Q: The target is an HTH luxR-type domain-containing protein from Epilithonimonas.

Target sequence: MIFVLKKIRYTEFKINEVMQDVVLSQDVLSVDSYEEIISLARDNSSEFLFRFKEYYPSFIDKLLEIEPKLKTSELTFCAYLKLNFSTKDIATYTFVTPKAVQNRKNRIRKKLSIDSNIDIYVWFNNIK

Starting nanobody, numbered sequentially: QVQLVESGGGLVQTGGSLRLSCAASGRTFSDYAMGWFRQAPGKEREFVSSIDDEGVDKFYANSVKGRFTISRDNAKNTVYLQMNSLKAEDTAVYYCAALGIWGGARPPPGGGYYWGQGTQVTVSS

A model of the two together, with the target as the first chain:
């Protein structure tokens, strides 16, 4: 299925870059599985986290080792960050302001004890 | 699924206060953004206020800013709307809604809200 987004050219370039990184990671996915996950995230689907857990179980398990009390909404937010969605994209897909997304990044950073000097996306990409 | 029951409505004079409550049943209340909407006779349902799943990010319609305060208690599965300085134009049936996981003031695509049955608020002079 072809994704049709406003600003398609920029989004397609970014998706391709992220897909290369995901295919080469420890939790390697097929292109079809990755595209399904991206589509569910963009749709803010209730199935997103369930499918994400099927394809990234090590990531979810590791987060819960660090902070066992993470709620479904917090795991969902972390999944968006793992997939490299920008603050603006997350705000659009989840129907909040970019400021609300930044505030949630700060709260997640504190809950997971992420050093303020570490890029939050780099931190999530390094979880095995 | 989420079931929602509003309470706390009633008759109040202009300048008065009311506190609405919305009790939720369901396994995932603490994951839902919650909202209040209202509908006056002959008018469309309008947004009043919303609150994210953690109770940190709050949104208000311009007509109620500074007078209404939304809050939530996830241990009690309850969301509240404190309504102060009430005006006649606040007269409406007030509805609680579960807006989806971490959602905001806008409807998500393809998803409906879960709605309560409503509670009447009547402001008289």
């Amino acid at each position: 299925m072809i994704f049709v987004l406003k600003k398609i050219r920029y989004t397609e370039f970014k998706i391709n870059e992220v897909m290369q990184d995901v295919v080469l990671s420890q939790d390697v996915l097929s292109v079809d599985s990755y595209e399904e996950i991206i589509s569910l995230a963009r749709d803010n689907s209730s199935e997103f986290l369930f499918r994400f857990k099927e394809y990234y179980p090590s990531f979810i398990d590791k987060l819960l080792e660090i902070e066992p009390k993470l709620k479904t909404s917090e795991l969902t937010f972390c999944a968006y960050l793992k997939l490299n969605f920008s603050t603006k994209d997350i705000a659009t897909y989840t129907f909040v302001t970019p400021k609300a997304v930044q505030n949630r990044k700060n709260r997640i950073r504190k809950k997971l004890s992420i050093d303020s000097n570490i890029d939050i996306y780099v931190w999530f990409n390094n979880i095995k | 699924q989420v079931q929602l029951v509003e309470s706390g409505g009633g008759l109040v004079q202009t300048g008065g206060s009311l506190r609405l409550s919305c009790a939720a049943s369901g396994r995932t209340f603490s994951d839902y953004a919650m909202g209040w909407f209202r509908q006056a006779p002959g008018k469309e349902r309008e947004f009043v206020s919303s609150i994210d799943d953690e109770g940190v990010d709050k949104f208000y319609a311009n007509s109620v800013k500074g007078r209404f305060t939304i809050s939530r208690d996830n241990a009690k599965n309850t969301v509240y709307l404190q309504m102060n300085s009430l005006k006649a134009e606040d007269t409406a049936v007030y509805y609680c809604a579960a807006l989806g996981i971490w959602g905001g003031a806008r409807p998500p695509p393809g998803g409906g809200y879960y709605w309560g049955q409503g509670t009447q608020v009547t402001v008289s002079s």

All structures here, and all verdicts on binding, are computed rather than measured.

The first variant carries Asp53Ser, Asp57His and Gly104Thr. What do the original residues touch?

A: Asp53 pairs with target Lys71 and Arg104 and hydrogen-bonds to Ser73. Asp57 rests on target Ala100, and Gly104 bonds backbone to backbone with target Phe95. The variant is predicted to bind more weakly, with no reliable pose. Removing acids from a basic surface may be responsible.

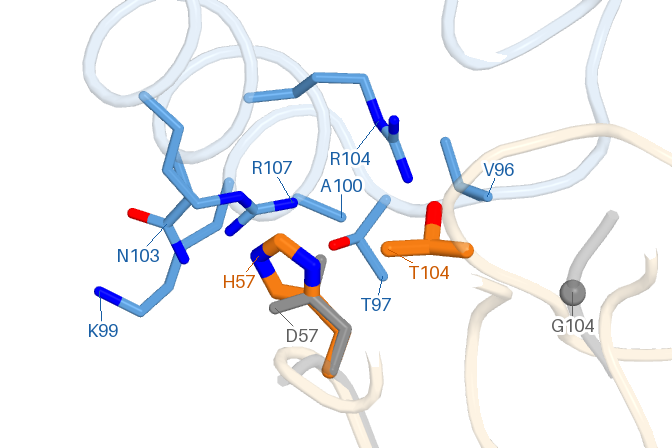
Asp57His and Gly104Thr on the earlier pose near target Ala100 and Arg104, with old side chains gray, new ones orange and target residues blue. Only one of the repeated predictions is pictured each time, with dashes for its possible hydrogen bonds; the text counts only contacts that most of the models share.

Q: What about Trp102Phe, Ala105Gly and Gly111Lys, in CDR3?

A: Trp102 lies against target Phe77, Ile90, Thr94 and Arg104. Ala105 grazes target Phe95, and Gly111 has no lasting contact. Predicted binding is much tighter, making this the incumbent. Phe102 adds target Thr76 and Tyr80, and its backbone bonds to Arg104. Gly105 forms a backbone bond with target Phe95, on which Lys111 packs. The smaller ring may fit better, though no mutation is isolated.

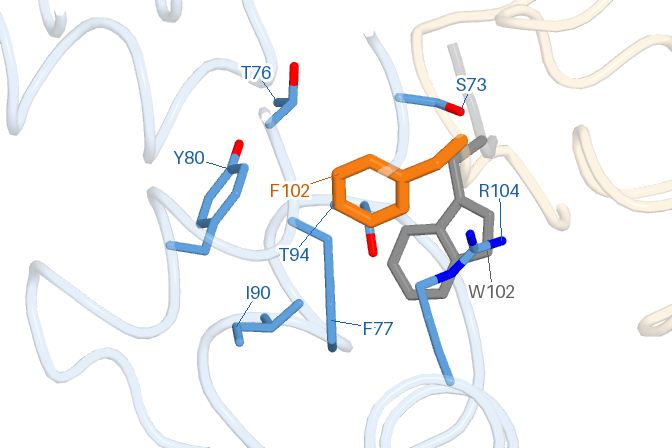
Trp102Phe among target Thr76, Phe77, Tyr80 and Arg104.

Q: And Asp52Arg with Phe102Val?

A: Asp52 forms salt bridges with target Arg104 and Arg107, and Phe102 fills that largely aromatic pocket. The pair is predicted to bind far more weakly, without a dependable pose. Arginine probably repels the target's arginines, and valine may underfill the pocket.

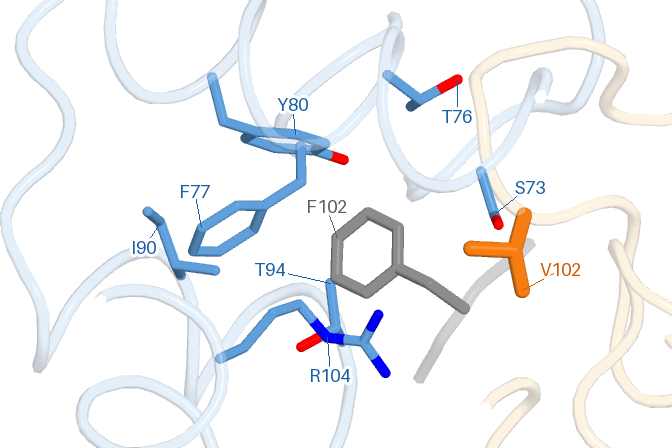
Phe102Val on the earlier pose, near target Phe77 and Tyr80.

Q: How do Val56Ile and Ile101Pro fare?

A: Val56 leans on target Arg107, and Ile101 on target Ser73 and Thr76. This variant is predicted to bind more tightly and becomes the incumbent. Ile56 keeps its partner, Pro101 meets target Thr76 and Thr94, and binder Asp31 trades its target Ser73 contacts for a bond to Thr72. Proline may stiffen CDR3 helpfully.

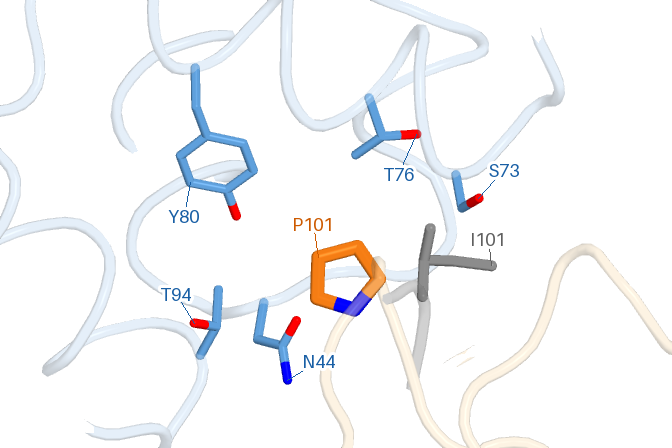
Ile101Pro beside target Thr76 and Thr94.

Q: What happens with Asp52Trp, Pro101Trp, Gly104Trp and Pro107Phe?

A: Asp52 pairs with target Arg104 and Arg107. Pro101 touches target Thr76 and Thr94, Gly104 skims target residues 94 to 96, and Pro107 sits on target Phe95. Much weaker binding is predicted, and no convincing pose emerges. Four large rings probably crowd the interface, and an acid is gone.

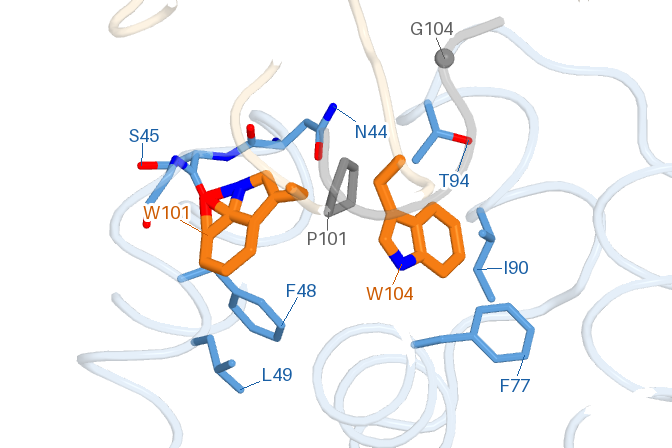
Pro101Trp and Gly104Trp near target Asn44, Phe77 and Thr94.

Q: And Ala33Gly, Gly104Ala, Arg106Pro and Pro107Tyr?

A: Ala33 has no stable contact, and Gly104 only brushes the target. Arg106 shares a backbone bond with target Phe95, where Pro107 packs. The prediction is tighter binding, so all four carry forward. Ala104 bonds to the backbone of target Thr97, while Tyr107 keeps Phe95 and hydrogen-bonds to target Asn44. Binder Asp57 also gains target Asn103. These additions plausibly outweigh losses that include position 106's bond and binder Glu54's bridge to target Arg104.

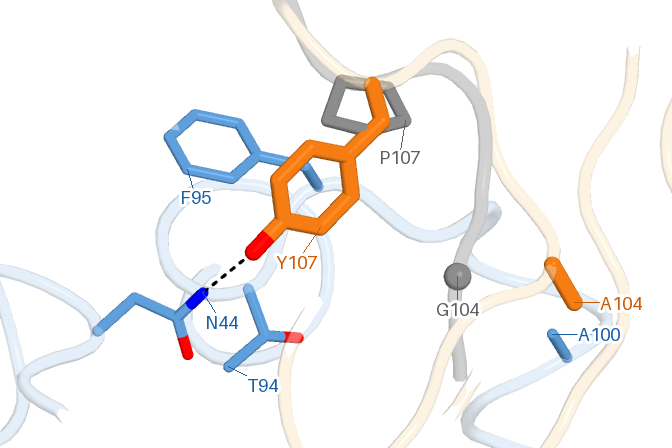
Gly104Ala and Pro107Tyr near target Asn44 and Phe95, with the old binder laid onto the new pose.

Q: Next are Asp52Asn, Asp57Glu, Pro101Ile and Lys111Gly.

A: Both aspartates pair with target Arg107, and Asp57 also contacts target Ala100 and Asn103. Pro101 now rests on target Ser73 and Thr76, and Lys111 on target Phe95. This set is predicted to bind much more weakly, with an uncertain pose. Asparagine keeps aspartate's shape without its charge, which may matter, but two reversions confound that reading.

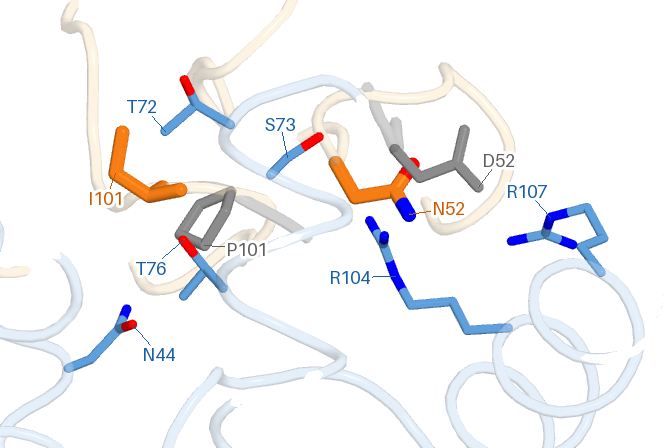
Pro101Ile and Asp52Asn near target Ser73, Thr76 and Arg107.

Q: What do Glu54Asp and Gly112Val do?

A: Glu54 bridges to target Arg107 but lies near the like charge of target Glu74. Gly112 has no steady partner. Together the mutations are predicted to bind more tightly, giving a new incumbent. Asp54 adds a salt bridge to target Lys71, though Glu74 remains close. The shorter acid may be better placed, and contacts reveal no role for Val112.

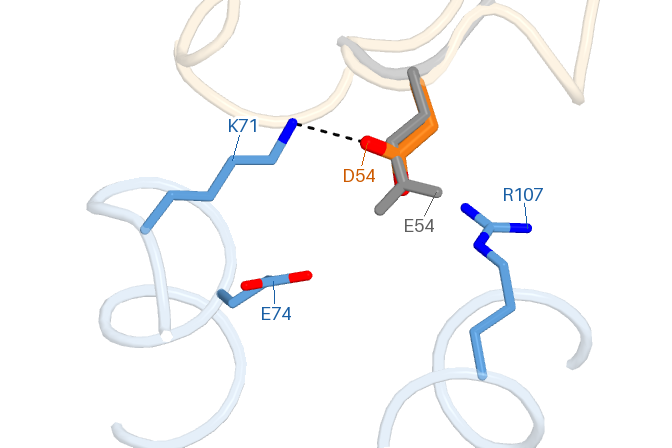
Glu54Asp among target Lys71, Glu74 and Arg107.

Q: How about Leu99Ile, Pro101Lys, Phe102Tyr and Tyr107Asn?

A: Leu99 grazes target Asn44, Pro101 lies on target Ser73 and Thr76, and Phe102 occupies its pocket. Tyr107 links target Asn44 and Phe95. Binding is predicted to be far weaker, and no pose is trustworthy. The pocket may not accommodate a hydroxyl, and asparagine offers Phe95 no ring.

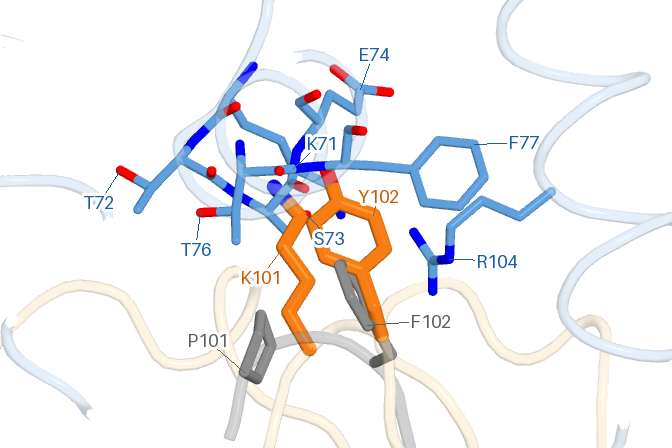
Phe102Tyr and Pro101Lys on the earlier pose, near target Ser73, Thr76 and Phe77.

Q: And Gly103Glu with Pro106Met?

A: Gly103 lightly touches target Val96, as Pro106 does target Phe95. The variant is predicted to bind much more weakly and lacks a credible pose. Such slight contacts don't explain this, but glycine and proline may set the loop's shape.

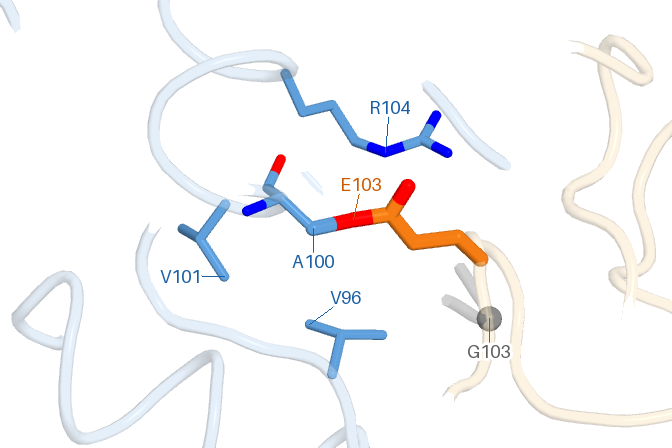
Gly103Glu near target Val96, Ala100 and Arg104.

Q: What comes of Leu99Ser, Pro101Val, Tyr107Pro and Pro108Ser?

A: Leu99 skims target Asn44, to which Tyr107 bonds. Pro101 contacts target Ser73 and Thr76, while Tyr107 and Pro108 cover target Phe95. Far weaker binding is predicted. Val101 keeps only Thr76, Pro107 loses the Asn44 bond, and Ser108 lets go. Binder Asp52 and Ile56 also lose target Arg107. New contacts from binder Asp54 and Asp57 apparently cannot compensate.

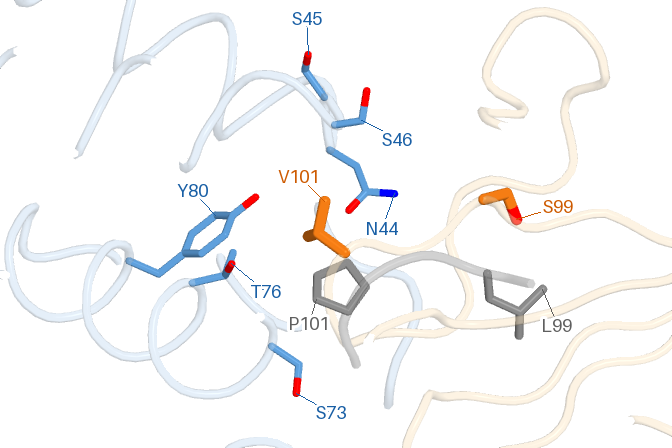
Pro101Val and Leu99Ser near target Asn44, Ser73 and Thr76.

Q: And Gly105Ala with Tyr107Arg?

A: Gly105 brushes target residues 95 to 97, and Tyr107 holds target Asn44 and Phe95. This pair is predicted to bind far more weakly. Both new residues pack on Phe95, and Ala105 bonds to its backbone. However, the Asn44 bond disappears, and binder Asp52 and Ile56 again lose target Arg107, suggesting that changes in CDR3 can unsettle CDR2.

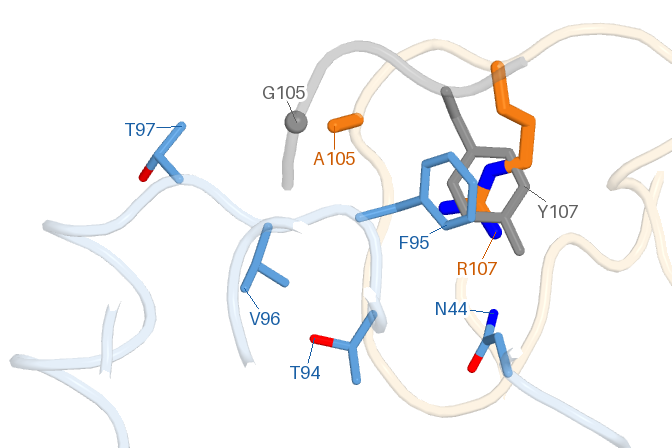
Tyr107Arg and Gly105Ala near target Asn44 and Phe95.

Q: How do Ile56Phe and Tyr113His compare?

A: Ile56 rests on target Arg107. Tyr113 hydrogen-bonds to the backbone of target Asn44, Ser45 and Ser46, and packs on Ser46. Predicted binding is weaker. Phe56 retains Arg107, but His113 merely grazes Ser46, probably because it lacks tyrosine's reach and hydroxyl.

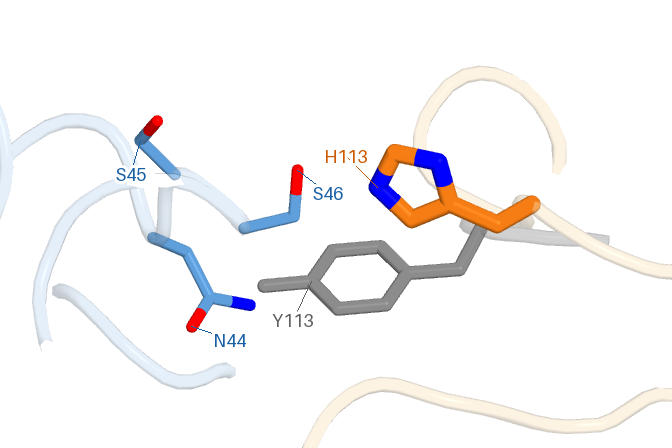
Tyr113His beside target Asn44, Ser45 and Ser46.

Q: What of Asp52Ile and Lys111Asp?

A: Asp52 pairs with target Arg107, and Lys111 lies against target Phe95. The variant is predicted to bind much more weakly, with no settled pose. Isoleucine cannot form a salt bridge, and aspartate lacks lysine's long aliphatic stem, so either could contribute.

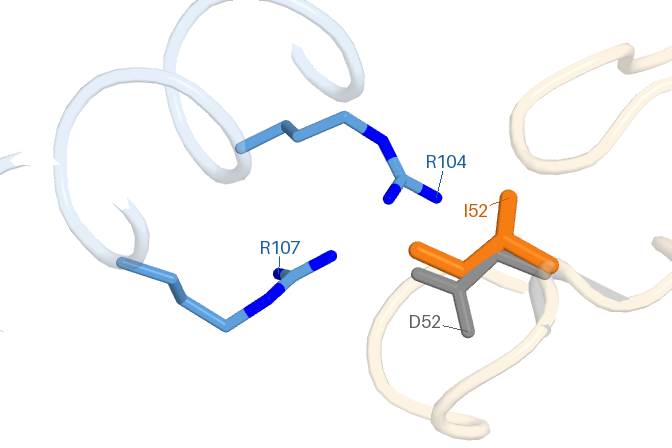
Asp52Ile on the earlier pose, near target Arg104 and Arg107.

Q: And Ser30Ala, Asp53Tyr, Ile56Glu and Pro108Ala?

A: Ser30's backbone bonds to target Lys71, and Asp53 engages target Lys71, Ser73 and Arg104. Ile56 packs on target Arg107, and Pro108 on target Phe95. The prediction is far weaker binding, without a reliable pose. Losing Asp53's two salt bridges is a plausible cause, though it is not tested alone.

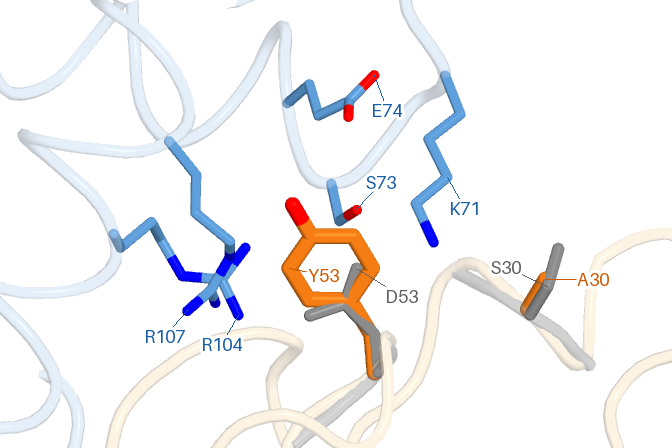
Asp53Tyr and Ser30Ala on the earlier pose, near target Lys71, Ser73 and Arg104.

Q: Which design is best overall?

A: The incumbent that gained Glu54Asp and Gly112Val, which has a confidently modelled interface and is predicted to bind far more tightly than the start.

Its sequence: QVQLVESGGGLVQTGGSLRLSCAASGRTFSDYGMGWFRQAPGKEREFVSSIDDDGIDKFYANSVKGRFTISRDNAKNTVYLQMNSLKAEDTAVYYCAALGPFGAGPYPPGKVYYWGQGTQVTVSS

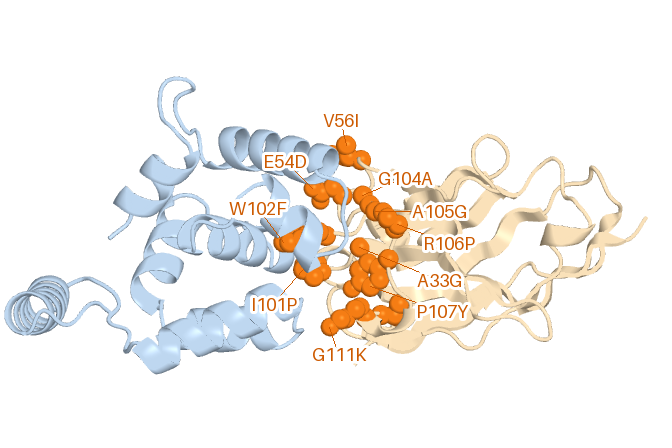
The final complex, with the target pale blue, the binder pale orange and changed side chains as orange spheres.

Q: What does this target want from a binder?

A: The predictions favor aspartates at binder positions 52, 53, 54 and 57, facing target Lys71, Arg104 and Arg107, with isoleucine at 56 against Arg107. In CDR3, they favor proline at 101 and phenylalanine at 102, in the pocket by target Phe77 and Tyr80. Binder Tyr107, Pro108 and Lys111 cover target Phe95, while Tyr107 and Tyr113 hydrogen-bond to the target's Asn44 loop.

They disfavor removing the acids at binder 52 or 53, enlarging the small residues at 103 to 105 beyond Gly-Ala-Gly, and replacing either tyrosine. Every variant changes several residues, so these preferences are inferences from combinations.